# Side-chain replacements in a minibinder against tRNA-Val4

The target is tRNA-Val4, with the sequence: MKYTYEFFQGPFNLLMIKLPENISLVGEFLENDIQNSDGVFWLSRINKVLSDEIDSLKLCGNSCDLEIRNDFTNITHRYIEDENISCNIETDELKNLILVWVKEIEKHKK

The starting design is a 78-residue minibinder: GSRKAIILLAIFVIVVVALAEKMPKKKALKRIEEAKKLLKRLERMIEREEDEEIKKEGEELLKEIKEYLEEVEEKVKS

This is the structural model for those sequences.
């Protein structure tokens, strides 16, 4: 796994994640858009792109838009006017982060 | 369902405010203004809700989020 991460408890007992600054938007995506079973939806779609079943896929989450390609995924804020912030992350590394997030949020779930 | 939509937007507001608290003052204040815009959208969504139980739950949550936002804004401005 290429990227380091640290989980922490946020306000209202929300699970939050600290990531390297260049991919911090991935953390915002996880925190806002993946709440348990939603991870299965995202993983299913990512796997279809990684397996070349689908060339690419554009998905809209609650806070972020994702353009998923086999090699890289672009993540962009949907609603915040600081919309200049986007990031690219290796799609296989994004999958890895979603997997650790889903595992951790299941433990954190009340 | 409308309950799920309310909860997701509420989480979004909370996360924006939580992240702003850890930012330098100028950036934090800009993010707090964005959170206020999202909070107004949440308030309108709850106001339009017809299901009495969902509306009550949303209003209680809205109150807690407003208090949290005010606390963070005051801290950032100090």
């Amino acid at each position: 796994m290429k990227y380091t991460y640290e989980f922490f408890q946020g306000p209202f007992n929300l699970l939050m994640i600290k990531l390297p600054e260049n991919i911090s938007l991935v953390g915002e995506f996880l925190e806002n858009d993946i709440q348990n079973s939603d991870g299965v939806f995202w993983l299913s779609r990512i796997n279809k792109v990684l397996s070349d079943e689908i060339d690419s896929l554009k998905l809209c989450g609650n806070s972020c838009d994702l353009e998923i390609r086999n090699d890289f995924t672009n993540i962009t804020h949907r609603y915040i006017e600081d919309e200049n912030i986007s990031c690219n992350i290796e799609t296989d590394e994004l999958k890895n982060l979603i997997l650790v997030w889903v595992k951790e949020i299941e433990k954190h779930k009340k | 369902g409308s309950r799920k939509a309310i909860i997701l937007l509420a989480i979004f507001v909370i996360v924006v405010v939580a992240l702003a608290e850890k930012m330098p003052k100028k950036k934090a204040l800009k993010r707090i203004e964005e959170a206020k815009k999202l909070l107004k959208r949440l308030e309108r969504m709850i106001e339009r809700e017809e299901d009495e139980e969902i509306k009550k739950e949303g209003e209680e949550l809205l109150k807690e989020i407003k208090e949290y936002l005010e606390e963070v804004e005051e801290k950032v401005k100090s």

Every structure and binding outcome here is a computed prediction, not a measurement.

Mutant 1. V15E yields a binder predicted to grip the target far less firmly than the starting design. The valine, on the binder's first helix, rests against target E31 and N32, whereas the mutant has no reliable bound arrangement. A likely reason is that glutamate brings a longer, negatively charged side chain up against an acidic neighbor. The starting sequence remains the working design.

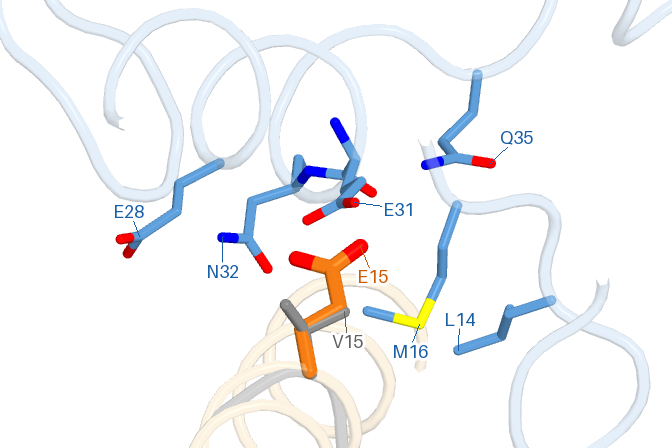
V15E laid onto the earlier design's pose, with the old side chain gray, the new one orange and target residues, including E28, E31 and N32, blue. In every panel, a dashed line is a polar contact in that particular model; only those that persist from model to model count as bonds in the text.

Mutant 2. R31A is expected to leave the binder holding the target much less tightly. This arginine on the second helix forms a salt bridge with target D82 and lies against target I80. Alanine has neither the charge for the first job nor the reach for the second, which may be why the mutant cannot be placed on the target with confidence. R31 stays.

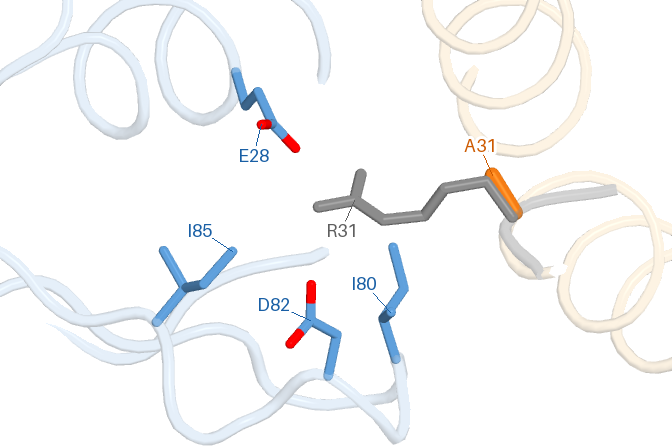
R31A overlaid on the earlier design's pose, near target E28, I80 and D82.

Mutant 3. With E64L in place, the binder is predicted to bind far more loosely. The glutamate, on the third helix, touches the ring of target F12. Leucine looks like a natural partner for an aromatic ring, yet the mutant's position on the target becomes uncertain. That contact does not explain the loss, though the site may need a polar side chain. The glutamate is kept.

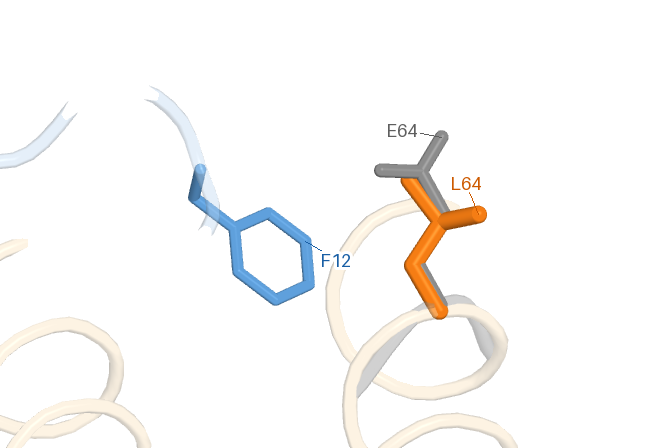
E64L overlaid on the earlier design's pose, beside target F12.

Mutant 4. Computed binding after Y68I is much worse than that of the working design. The third-helix tyrosine covers target P11 and F12, and with isoleucine no convincing complex emerges. Aromatic rings stack well against both proline and phenylalanine, so a shorter, branched side chain plausibly lacks the broad face this patch needs. Y68 is retained.

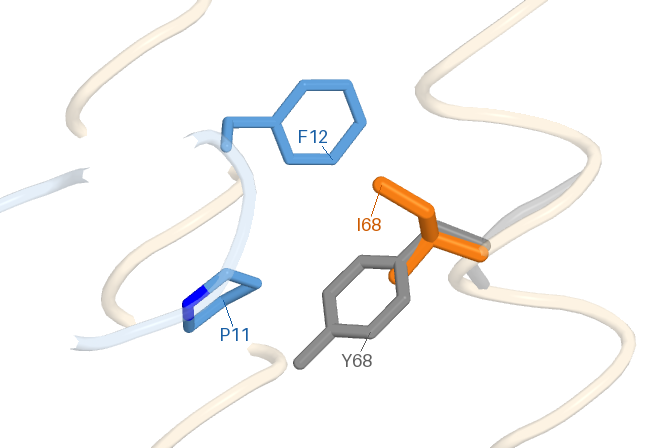
Y68I laid onto the earlier design's pose, with target P11 and F12.

Mutant 5. F12I yields a binder modelled to grip the target more firmly than the working design. The binder's own F12, on the first helix, contacts target S63, Y79 and I80. Isoleucine keeps the first two, gives up I80 and adds target N32 and N62. Elsewhere, binder E34 now meets target I80, and binder L38 meets target Y79. Trading the bulky ring for a compact hydrophobic group seems to let the second helix settle closer. F12I joins the working design.

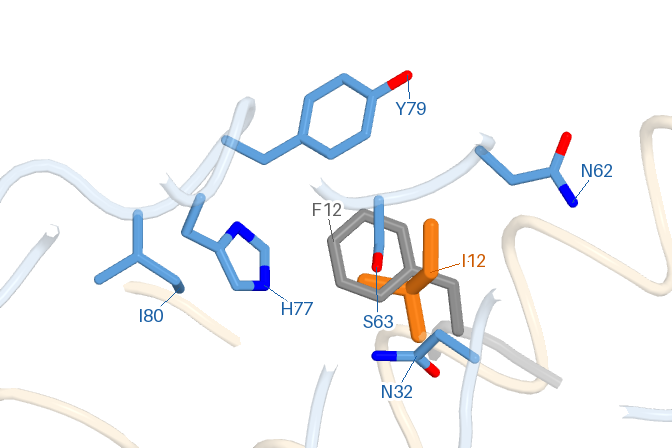
F12I on the binder, among target N32, N62, S63, Y79 and I80.

Mutant 6. By prediction, V15S leaves the binder attached far less tightly. In the updated working design, V15 leans on target N32, but the serine mutant has no dependable fit. Serine is smaller and more polar than valine. Taken with V15E, this suggests that the position needs nonpolar bulk, even though its partner on the target is polar. V15 stays.

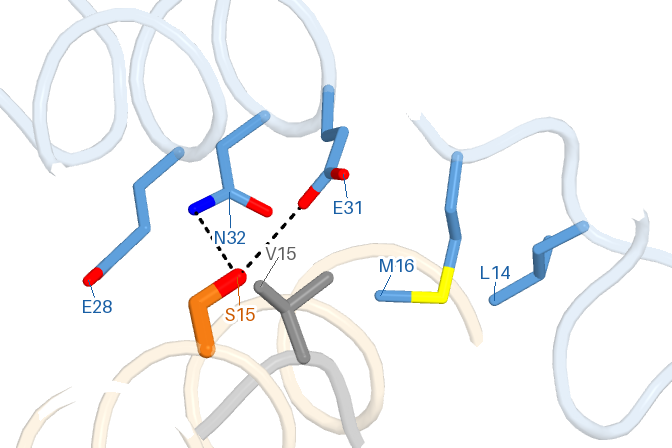
V15S, with target L14, M16, E28, E31 and N32.

Mutant 7. Once E64V is made, the modelled binder holds the target much more loosely. The glutamate's contact with target F12 gives way to a complex too uncertain to interpret. Two hydrophobic replacements of different sizes have now fared badly here, which points to the loss of charge or polarity as the common cause. The working design is unchanged.

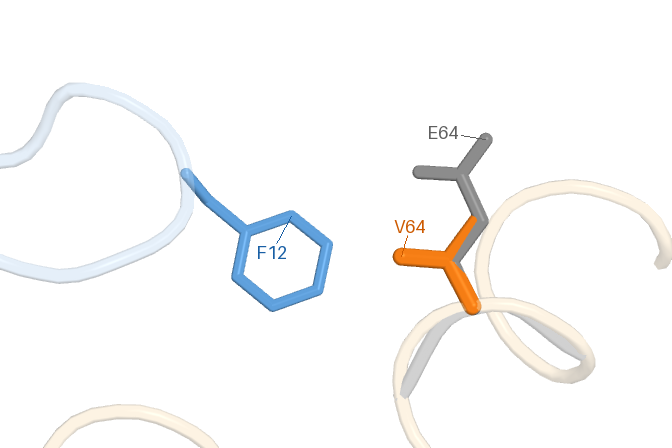
E64V laid onto the earlier design's pose, next to target F12.

Mutant 8. Predicted binding after K27R is on par with that of the working design. The lysine, on the second helix, only grazes target N84, and arginine brushes target E21, E83 and N84 just as lightly. The replacement preserves the positive charge and adds no firm contact, which fits the even result. It is not carried forward.

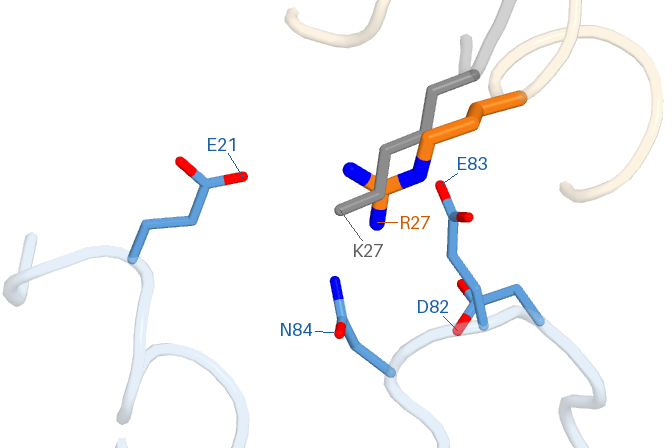
K27R, near target E21, D82, E83 and N84.

Mutant 9. E64D yields a binder expected to grip the target about as firmly as the working design. Aspartate still touches target F12, and a salt bridge appears elsewhere, between binder K30 and target D82, without a net benefit. Set beside the leucine and valine mutants, this implies that the acidic group matters more at position 64 than the length of the side chain. The working design keeps E64.

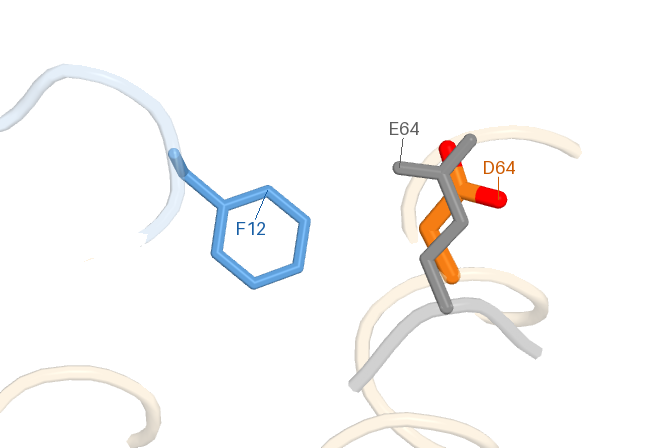
E64D, shown beside target F12.

Mutant 10. R41L is predicted to leave the binder holding on about as tightly as before. The arginine reaches from the second helix to target Y79, while leucine makes no lasting contact with the target. That interaction appears dispensable, perhaps because binder I12 and L38 also lie against the same tyrosine. With nothing gained, R41 stays.

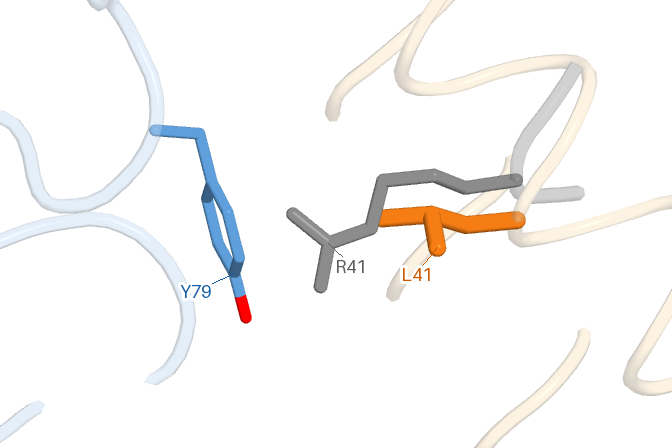
R41L, shown with target Y79.

Mutant 11. With R41E in place, the binder is computed to bind much as before. Glutamate also loses the arginine's hold on target Y79, and it reverses the charge as well. Since neither change shifts the outcome, a positive charge seems unnecessary at this point on the second helix. The replacement is set aside.

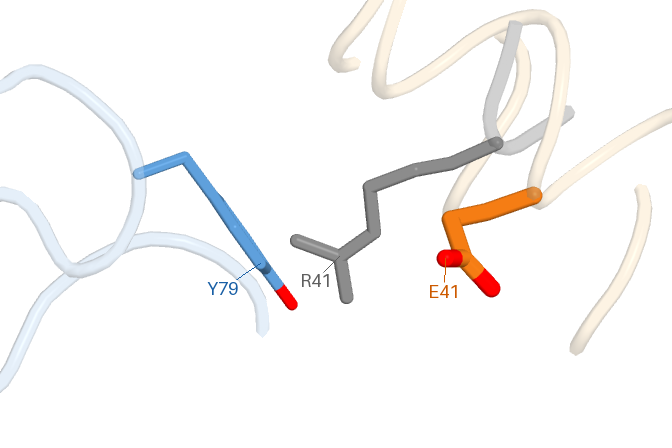
R41E, shown with target Y79.

Mutant 12. Modelled binding after Y68V is far worse than that of the working design. The tyrosine ring that spans target P11 and F12 is gone, and the mutant finds no well-defined place on the target. Valine, like isoleucine, is nonpolar and branched close to the backbone. Hydrophobicity alone is apparently no substitute for the reach and flat surface of Y68, which is kept.

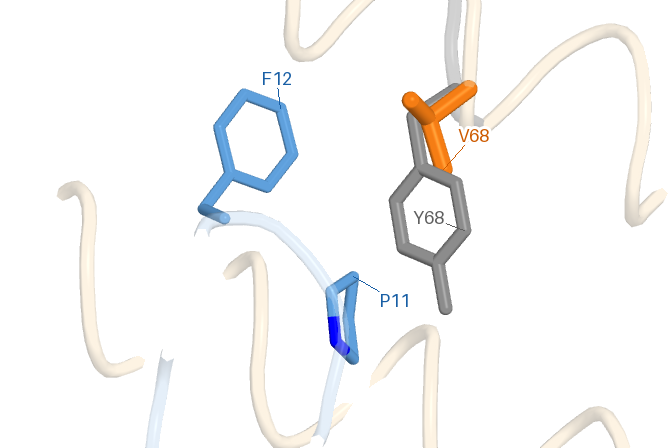
Y68V overlaid on the earlier design's pose, by target P11 and F12.

Mutant 13. K56R yields a binder whose predicted grip is about as firm as the working design's. Neither lysine nor arginine keeps up a contact with the target from this spot on the third helix. Exchanging one long, positive side chain for another away from the contacts gives the target little to respond to, and K56 remains.

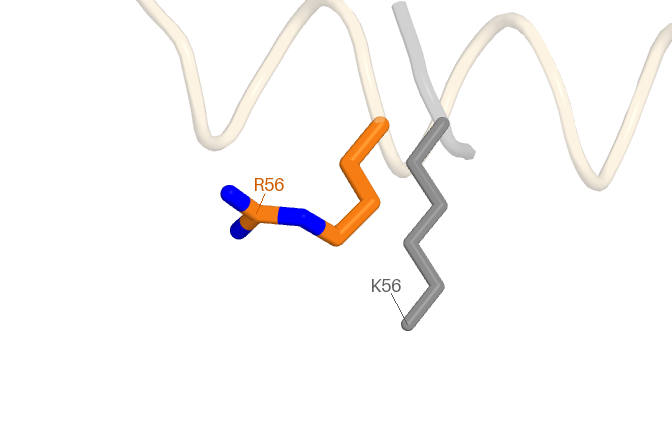
K56R, with no target residue close enough to be drawn.

Mutant 14. I12N is expected to leave the binder bound less tightly. Asparagine faces the same target residues as isoleucine, namely N32, N62, S63 and Y79, but only skims them. Binder L8 also loses its packing against target N62, as does binder E34 against target I80. The two side chains are similar in size, so the nonpolar surface and shape of isoleucine probably seat this region. I12 stays.

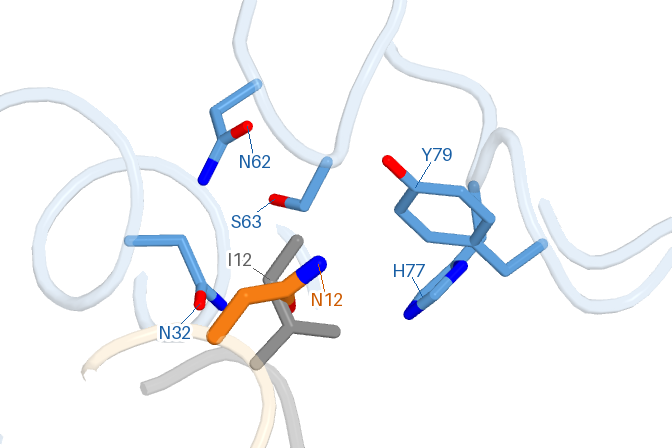
I12N, among target N32, N62, S63 and Y79.

Mutant 15. Once I11T is introduced, the binder is predicted to bind about as before. This first-helix position rests on target L14 with either side chain. Threonine adds a hydroxyl but retains a branched shape and a methyl group, which seems enough to preserve the contact with leucine. The working design continues with I11.

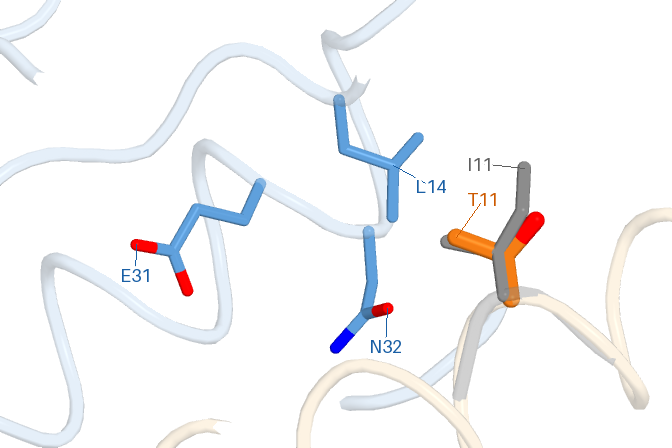
I11T, near target L14, E31 and N32.

Mutant 16. Computed binding after R31D is much worse than that of the working design. Here the arginine forms salt bridges with both E28 and D82 of the target while lying along target I80. No trustworthy complex is found with aspartate, which would put a negative charge near two acids. Because alanine also fares badly, losing the arginine's contacts may be damaging enough even without repulsion. R31 is kept.

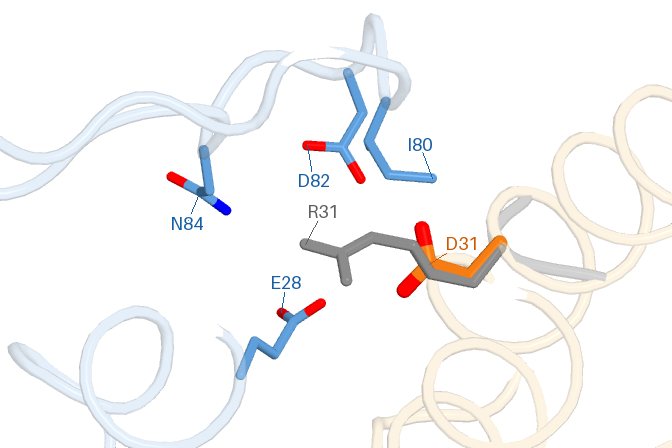
R31D laid onto the earlier design's pose, with target E28, I80 and D82.

Mutant 17. R41M yields a binder predicted to grip the target far less firmly than the working design. The arginine touches target Y79, and the methionine mutant has no clear binding position. The contacts do not explain this, since leucine and glutamate both give up that interaction at no evident cost. Methionine is not carried forward.

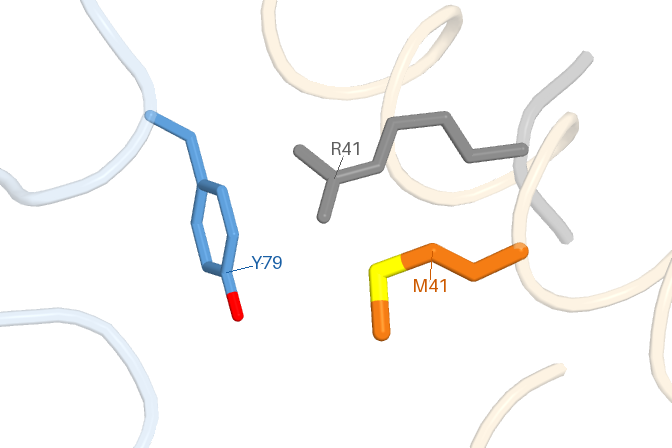
R41M, shown with target Y79.

Mutant 18. E34V is modelled to leave the binder holding the target more tightly. On the second helix, the glutamate lies against target I80, whereas valine meets the ring of target Y79. A small hydrophobic side chain plausibly suits that aromatic surface. The replacement also removes a negative charge that sits close to target E81 in the starting design, so reduced repulsion may contribute. E34V joins F12I in the working design.

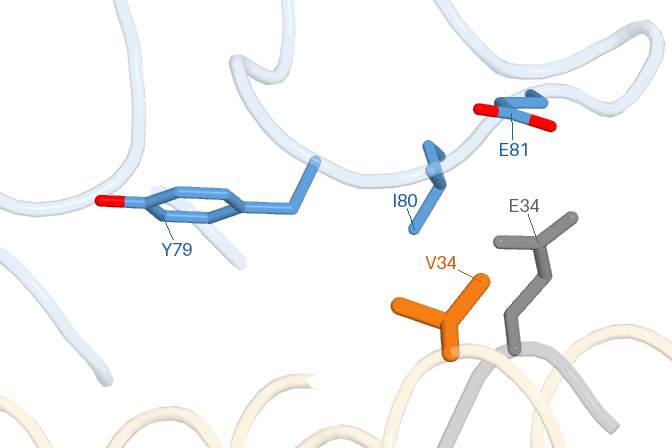
E34V, beside target Y79, I80 and E81.

Mutant 19. With L8D in place, the binder is predicted to bind more tightly than the working design. The first-helix leucine rests on target N62. Aspartate maintains that contact and hydrogen-bonds to both N36 and N62 of the target, while binder L61 gains a contact with target F12. Asparagine amides are good hydrogen-bond donors for a carboxylate, which may be why an acid suits this polar spot. L8D is carried forward.

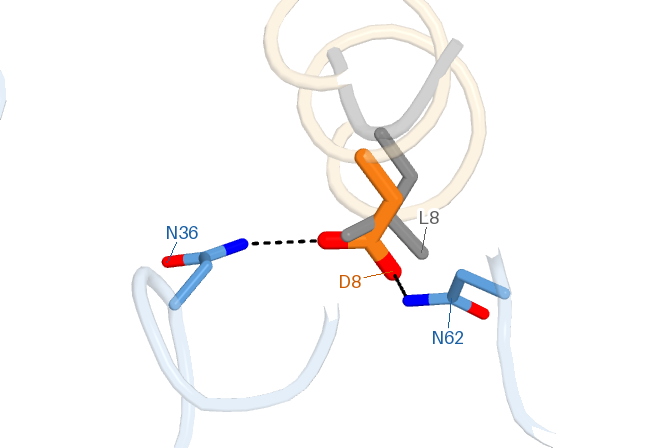
L8D, shown with target N36 and N62.

The best design overall combines L8D, F12I and E34V, and it is predicted to bind far better than the starting design, with a confidently modelled interface.

Its sequence is: GSRKAIIDLAIIVIVVVALAEKMPKKKALKRIEVAKKLLKRLERMIEREEDEEIKKEGEELLKEIKEYLEEVEEKVKS

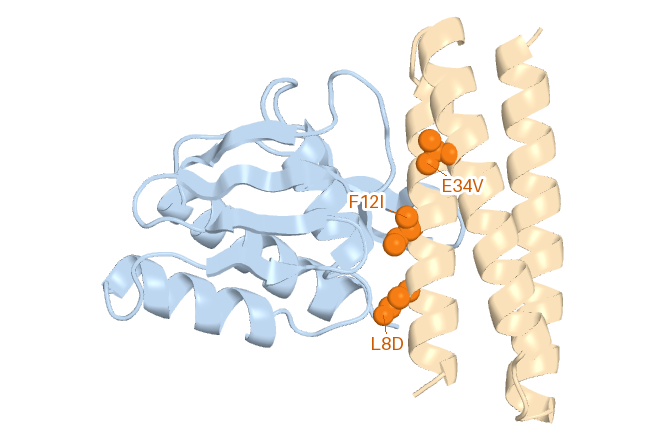
The whole final complex, with the target pale blue, the binder pale orange and the side chains that differ from the start as orange spheres.

The predictions favor a largely hydrophobic face on the binder's first helix. Position 12 does best with isoleucine, ahead of bulky phenylalanine or polar asparagine, against target N32, N62, S63 and Y79. Position 15 strongly prefers valine to glutamate or serine, while position 11 accepts threonine as well as isoleucine. Binder I14, A18 and L19 extend this face over target P11, F12, L14 and M16, although no mutant tests them. The polar exception is position 8, where aspartate is favored beside target N36 and N62.

On the second helix, the predictions favor arginine at position 31, pairing with target E28 and D82, and valine at position 34, joining binder L38 against target Y79. On the third, they favor tyrosine at position 68, over target P11 and F12, and an acidic residue of either length at position 64. Exchanging lysine for arginine at binder position 27 or 56 makes little computed difference.

The replacements to avoid, by these predictions, are those that make binder position 12 or 15 polar, remove the arginine at 31, put a hydrophobic residue at 64 or trade the ring at 68 for a branched aliphatic group. Position 41 tolerates leucine and glutamate, but methionine fares badly there for reasons the contacts do not reveal.